A nanobody against the bacterial cell filamentation protein Fic

We start with a nanobody of 116 residues, modelled against a largely helical patch of the bacterial protein Fic.

The target sequence: MRIEDETVWLTQAQMVDLFGRERTVITKHINNIFKEKELVEKSNVHFLHTPISDKPVKFYSLDVIISVGYRVKSQRGTQFRIWANSILKVTY

The starting nanobody: QVQLQESGGGLVQPGGSLRLSCAASGDISDIFAMGWYRQSPGKQRELVATIFSGGLTLHVYSVKGRFTISRENAKNAWYLQMNSLKPEDTGVYYCHALDDNGRFSWGQGTQVTVSS

This is the structural model for those sequences.
Amino acid sequence: MRIEDETVWLTQAQMVDLFGRERTVITKHINNIFKEKELVEKSNVHFLHTPISDKPVKFYSLDVIISVGYRVKSQRGTQFRIWANSILKVTY
Amino acid sequence: QVQLQESGGGLVQPGGSLRLSCAASGDISDIFAMGWYRQSPGKQRELVATIFSGGLTLHVYSVKGRFTISRENAKNAWYLQMNSLKPEDTGVYYCHALDDNGRFSWGQGTQVTVSS
């Protein structure tokens, strides 16, 4: 009943901007998350069509974003982890 | 520690618009993330939108395309532009900030009511 009607989903490019790391680093972490079976790709990746692109855009779940944030070694990664915890405290 | 003050709430008809403002004072250096949360009657407080120090914005799907978070650094203020308002947007809206020291700040809330 406590349900997730609102979710935070980001593209890979948005994660690059958020964490202040190169696309190749972000891609590597995402691939390792699924390779190590920390998260299941089918339920954590969505492809959505947008009005500004004729190709579907890949979006990643909050769980992927948080996991990437725990893997990146950057100041922004640290502050993101603090922010993510604040969302959990408020919601819970 | 940052002190936050919301303004701009009120009563509006469905389809209308409001702009919420959040003014920061006190120790406002090095804010990492700012956000708006809302609490509807009988529900838990929920994230609405966040803006990070690098300018990236996040909006939850229920408000995407209707609400826009923004920041005005010269005034140490940020805003939530709310368009195409619906009755389910009714609630108390809170401004929220996270600084570089891991400290959280909340405003006292401003009421938004969307009703015919």

We number each chain sequentially, without an antibody numbering scheme. The binder's T50, F52 and L58 in CDR2, and L98 in CDR3, gather around the target's W83. F32 in CDR1 and F104 in CDR3 lie along the same target helix, while framework residues Y37 and L47 meet the target's V90 and I87. All structures here are computed, and every change in binding is a model's judgement of the interface, not a measurement. Each variant is built on the best design so far, which we call the baseline.

1. We begin with D to E at position 99 in CDR3, where the aspartate only grazes the target's Q79. Modelled in complex with the target, this variant seems no different as a binder, so the baseline stays. Glutamate also just grazes Q79, and a new salt bridge from the binder's K64 to the target's E6 brings no evident benefit.

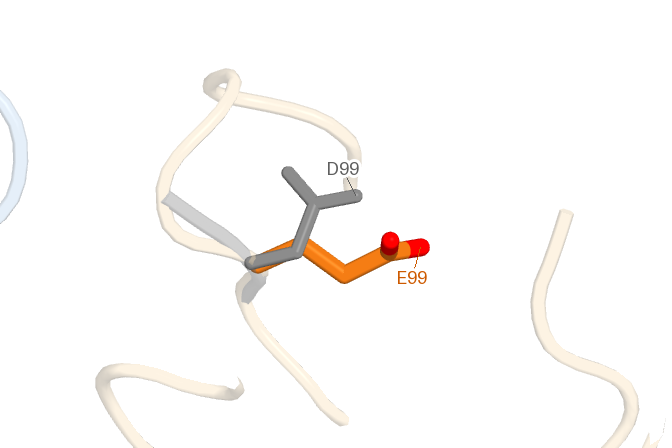
D to E at position 99, with the old binder laid onto the new pose: old side chains are gray, new ones orange and target residues blue, though none is near enough to draw here. Only one of the repeated predictions is pictured each time, with dashes for its possible hydrogen bonds; the text goes by what most predictions agree on, which may be fewer bonds.

2. Next come F to Y at position 52 and G to D at position 54. F52 rests against the target's L18, F80 and W83, and G54 brushes its D17. This mutant should bind less avidly than the baseline. It has no reliable pose, but a hydroxyl among greasy residues or an acid beside another acid could be responsible.

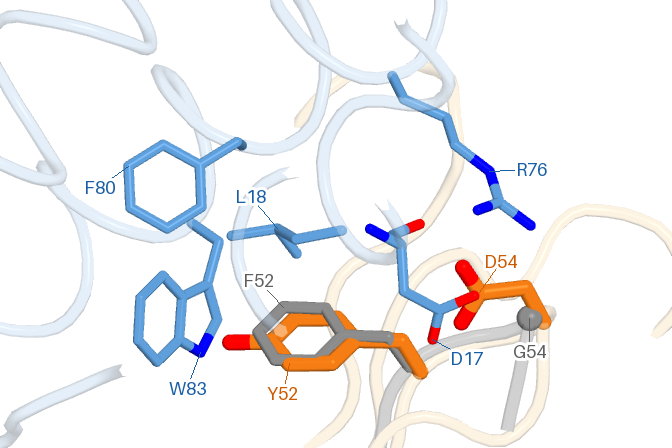
F to Y at 52 and G to D at 54, laid onto the baseline pose by the target's D17, L18, F80 and W83.

3. Now take F to T at position 32, whose ring lies against the target's R76, Q79 and F80. The target is predicted to find this a looser partner. The model cannot place it confidently; threonine is probably too small to cover the same surface.

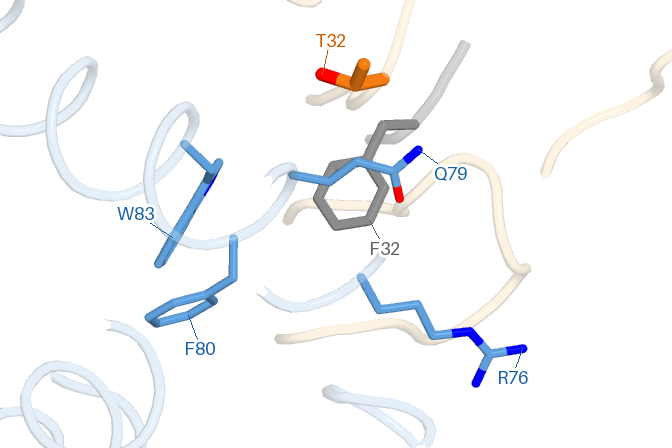
F to T at 32, with the target's R76, Q79, F80 and W83.

4. We try D to S at both positions 99 and 100. D99 skims the target's Q79, and D100 makes a backbone hydrogen bond with it. With both installed, we expect an inferior binder. No dependable pose emerges. Serine could keep a backbone bond, so perhaps the aspartates help shape the loop.

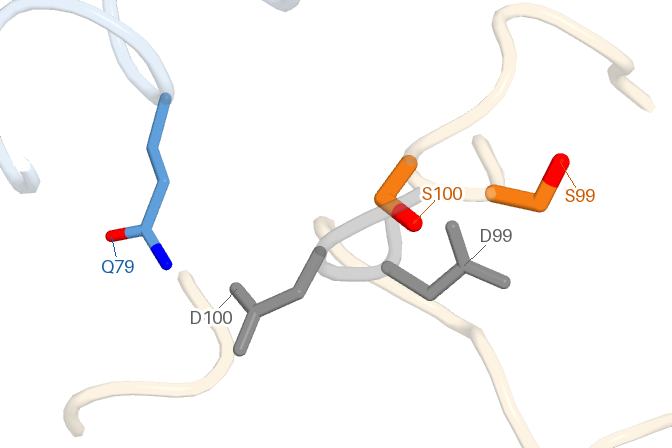
D to S at 99 and 100, with the target's Q79.

5. In CDR2 we make L to V at position 56 and L to R at position 58. L56 has no lasting target contact, while L58 leans on the target's W83. The predicted grip is looser than before. The pose is uncertain, though a charge at a nonpolar contact is a plausible cause.

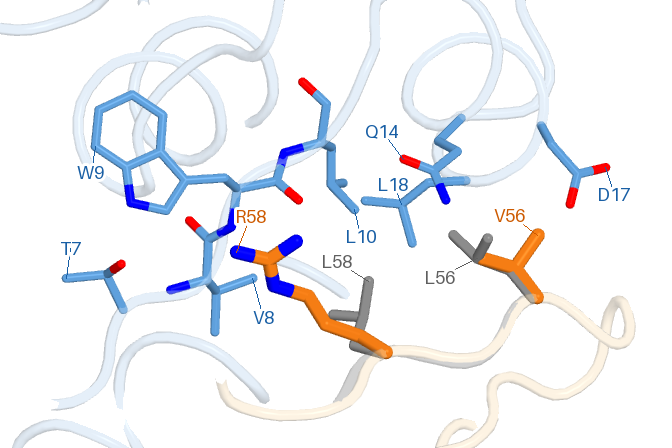
L to V at 56 and L to R at 58, laid onto the baseline pose by the target's V8, L10, Q14, D17 and L18.

6. Consider A to I at position 33, where alanine hardly reaches the target's W83. In the modelled complex this looks like an equivalent binder, and we keep the baseline. Isoleucine does press against W83, and the binder's K64 meets the target's E6, but extra contact need not mean a better fit.

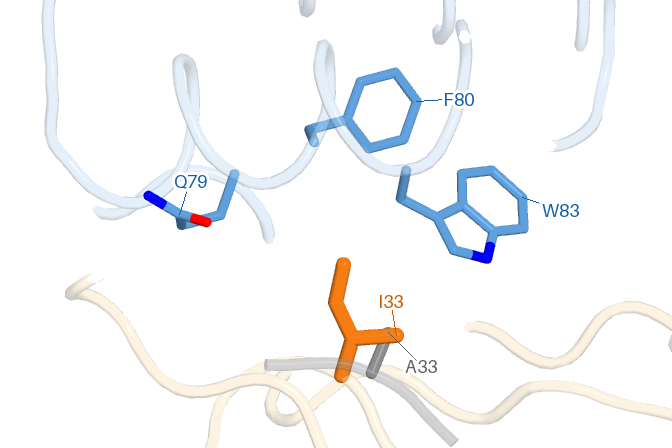
A to I at 33, with the target's Q79, F80 and W83.

7. Here we combine T to Y at position 50 with L to V at positions 56 and 58. T50 and L58 touch the target's W83, and L56 makes no steady contact. This mutant should bind more avidly, and it becomes the baseline. The pose shifts: Y50 lies on W83, V56 reaches the target's L10, Q14, D17 and L18, and V58 meets its V8 and W83. Broader nonpolar coverage probably helps, though we cannot credit any one mutation.

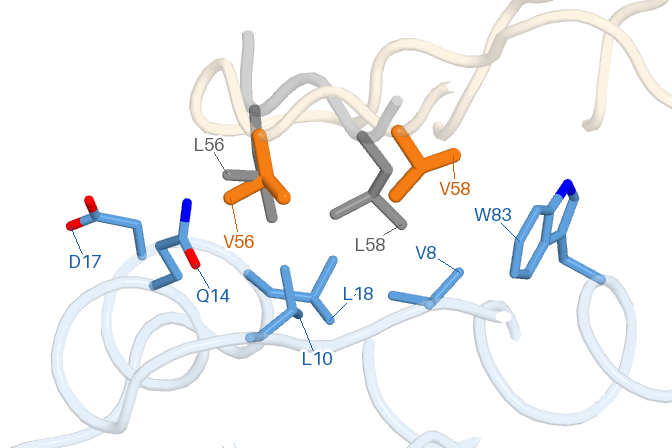
L to V at 56 and 58, with the target's V8, L10, Q14, D17, L18 and W83.

8. Then come F to A at position 52, V to T at position 56 and D to N at position 99. F52 covers the target's L18, F80 and W83, V56 sits by its L10 and L18, and D99 grazes its Q79. The target should find this a far looser partner. Without a trustworthy pose, we can only suspect the hollow left at 52 and the added polarity at 56.

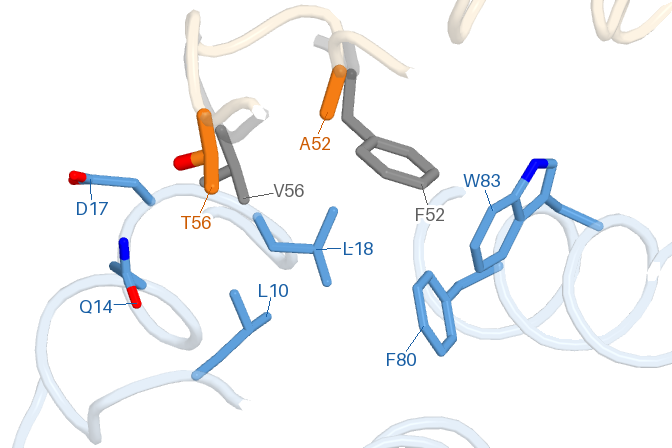
F to A at 52 and V to T at 56, laid onto the baseline pose by the target's L10, L18, F80 and W83.

9. We turn to F to L at position 52, where the ring contacts the target's L18, F80 and W83. With leucine installed, the prediction is a far superior binder, our new baseline. Leucine keeps those partners while the pose shifts. The binder's Y50 and F104 gain the target's I87, V58 trades the target's V8 for I3, and V56 lets go of L18. A smaller, still hydrophobic side chain may let the whole face settle better.

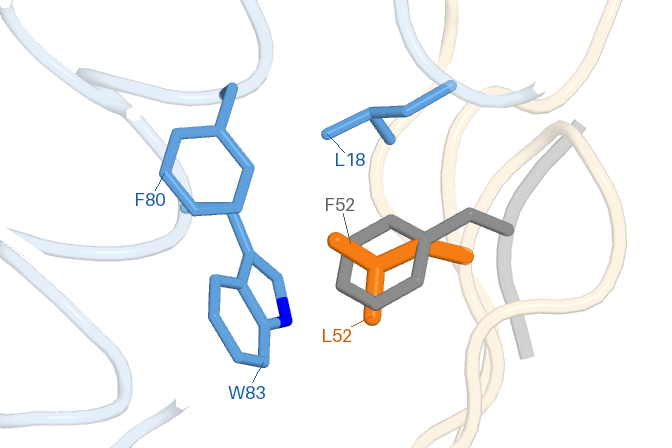
F to L at 52, with the target's L18, F80 and W83.

10. Next is A to P at position 33, where alanine again just skims the target's W83. The computed grip is much looser than before. Proline rests on W83, but the pose moves and the binder's F32 loses the target's L18, R76 and F80. New contacts from the binder's S53 and V56 apparently cannot compensate. Proline's rigid backbone may displace its neighbour.

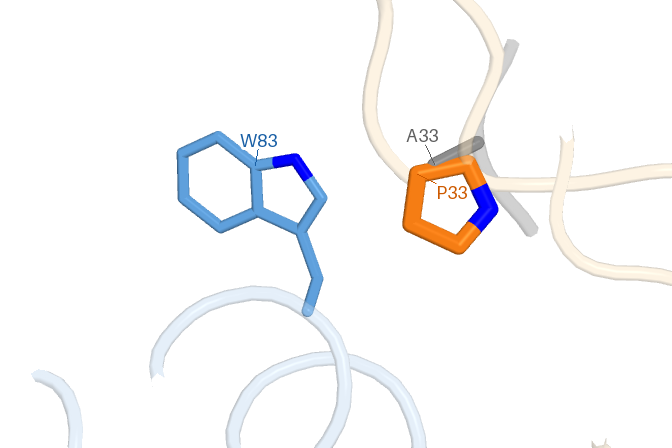
A to P at 33, with the target's W83.

11. We make F to G at position 32, Y to D at position 50 and F to Y at position 104. On the target, F32 covers L18, R76, Q79 and F80, Y50 covers W83 and I87, and F104 covers I82, S86 and I87. As modelled, this seems a weaker binder. In a shifted pose, D50 hydrogen bonds to W83 and Y104 to S86, but G32 hardly touches anything. The binder's Y37 and L47 also leave I87, and its S53 loses a hydrogen bond to R76. The new bonds probably cannot repay the lost packing.

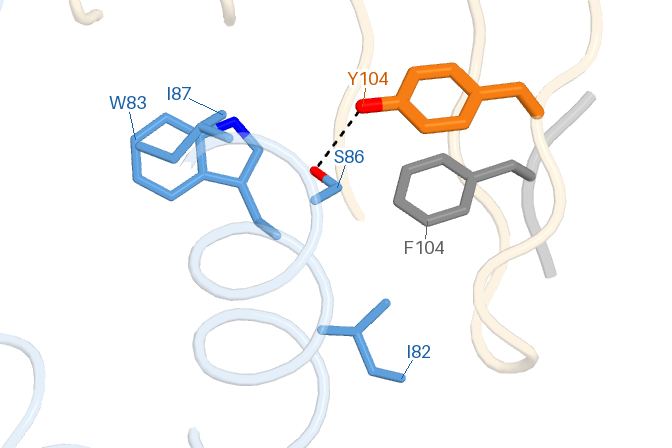
F to Y at 104, with the target's I82, W83, S86 and I87.

12. Now we pair A to P at position 33 with V to R at position 58. A33 brushes the target's W83, and V58 nestles against its M1, I3 and W83. This mutant should bind far less avidly, and its placement is unclear. Proline alone was already costly, so arginine's share is unknown.

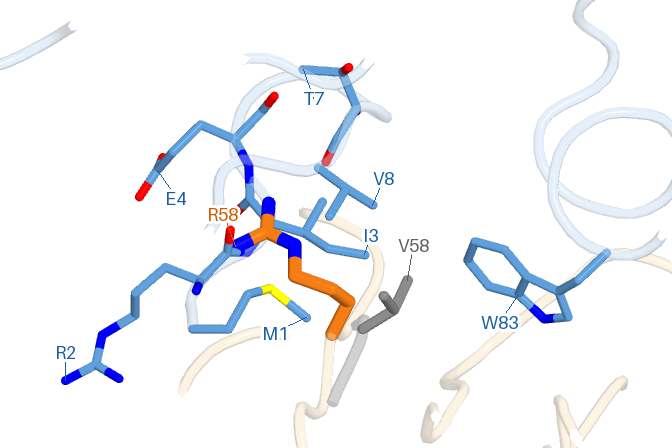
V to R at 58, laid onto the baseline pose by the target's M1, I3, V8 and W83.

13. Take L to G at position 52 and D to N at position 99. L52 sits among the target's L18, F80 and W83, while D99 grazes its Q79. We expect the target to find this a much looser partner. There is no firm pose, but glycine would leave that hydrophobic site empty, which makes it the likelier cause.

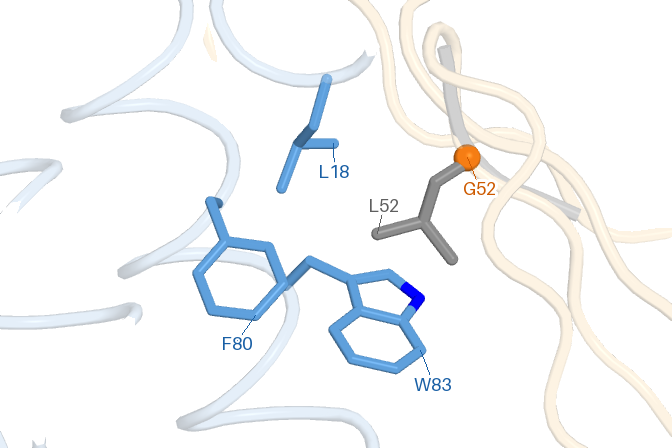
L to G at 52, laid onto the baseline pose by the target's L18, F80 and W83.

14. We combine V to A at position 58, L to H at position 98 and G to K at position 102. On the target, V58 touches M1, I3 and W83, L98 touches I82 and W83, and G102 skims Q79 and I82. With these installed, the binder is predicted to be far inferior. The model finds no convincing pose. Two nonpolar contacts are presumably eroded, and lysine may crowd the helix.

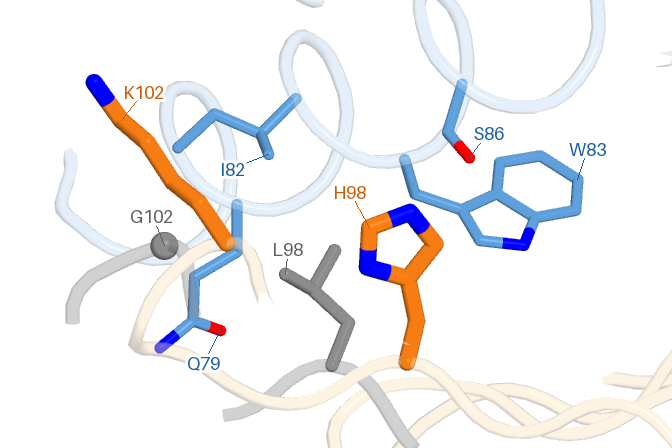
L to H at 98 and G to K at 102, with the target's Q79, I82, W83 and S86.

15. Then we have F to Y at position 32, Y to E at position 50 and L to Y at position 52. Together the old residues cover the target's L18, R76, Q79, F80, W83 and I87. The predicted grip is far looser, with no settled pose. All three mutations bring polar groups to a mostly greasy surface, which likely resists them.

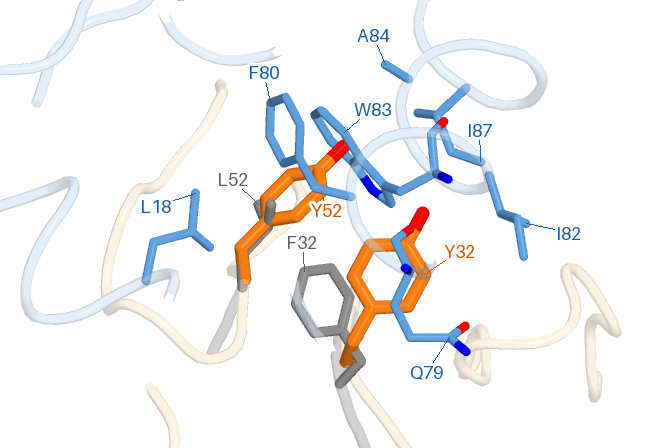
F to Y at 32 and L to Y at 52, laid onto the baseline pose by the target's L18, Q79, F80, W83 and I87.

16. Consider V to M at position 56 and V to I at position 58. V56 touches the target's M1, L10 and Q14, and V58 its M1, I3 and W83. In the modelled complex this seems a stronger binder, and we carry both forward. M56 reaches the target's L10 and I65, and I58 its I3, V8 and W83. The binder's L47 gains the target's M1, while its H59 and Y61 form backbone-to-backbone hydrogen bonds with the target's E4 and R2. The larger side chains may fill this edge better and help secure the target's N-terminus.

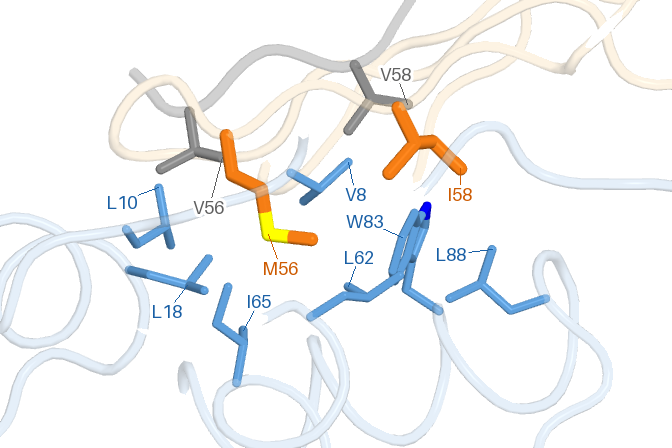
V to M at 56 and V to I at 58, with the target's V8, L10, L62, I65 and W83.

17. We try F to L at position 32, A to L at position 33 and L to G at position 52. On the target, F32 spans L18, R76, Q79 and F80, A33 grazes W83, and L52 meets L18, F80 and W83. This mutant should bind much less avidly. Its pose is unresolved, but emptying position 52 is again a suspect.

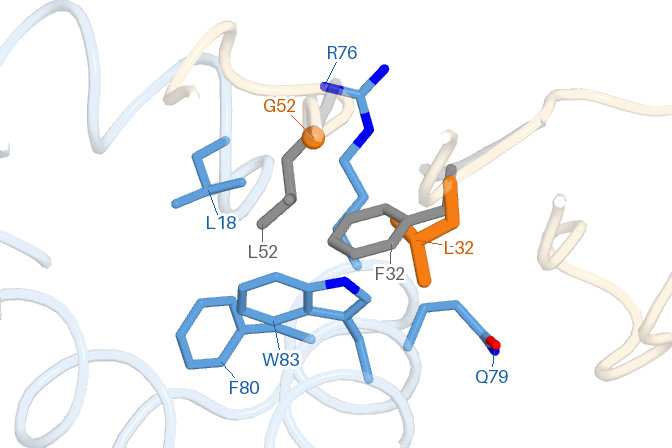
F to L at 32 and L to G at 52, laid onto the baseline pose by the target's L18, R76, Q79, F80 and W83.

18. We make F to Y at position 32, where the ring lies against the target's L18, R76, Q79 and F80. The target is expected to find this a looser partner. Tyrosine keeps R76, Q79 and F80 and hydrogen bonds to the backbone of L18, in place of packing against that residue. Burying the hydroxyl may cost more than the bond returns.

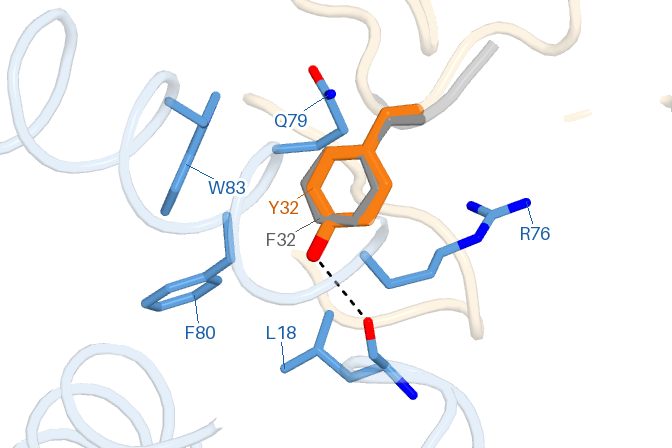
F to Y at 32, with the target's L18, R76, Q79, F80 and W83.

The best design overall is variant 16, with T to Y at position 50, F to L at 52, L to M at 56 and L to I at 58. Its interface is modelled with confidence, and it is predicted to bind far better than the start.

Its sequence: QVQLQESGGGLVQPGGSLRLSCAASGDISDIFAMGWYRQSPGKQRELVAYILSGGMTIHVYSVKGRFTISRENAKNAWYLQMNSLKPEDTGVYYCHALDDNGRFSWGQGTQVTVSS

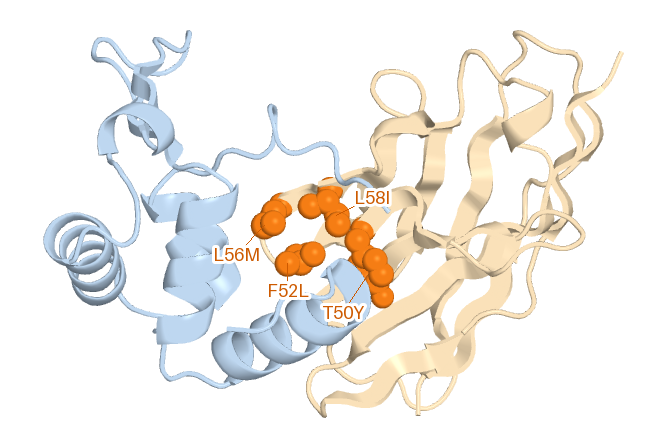
The final complex, with the target pale blue, the binder pale orange and side chains that differ from the start as orange spheres.

So what does this target want? The predictions favor hydrophobic coverage of its W83 and the neighbouring L18, F80, I82 and I87. On the binder, they favor leucine at 52, the clearest single gain, and phenylalanine at 32. They favor tyrosine at 50 with methionine at 56 and isoleucine at 58, although these were only introduced in combinations. L98 and F104 complete the nonpolar face, while backbone hydrogen bonds hold the edges, from H59 and Y61 to the target's N-terminus and from D100 and G102 to its Q79.

The predictions argue against proline at 33 and against threonine or tyrosine at 32. Less directly, they disfavor tiny residues or tyrosine at 52, and charges at 50 or 58. On this surface, a new hydrogen bond appears to be a poor trade for close hydrophobic packing.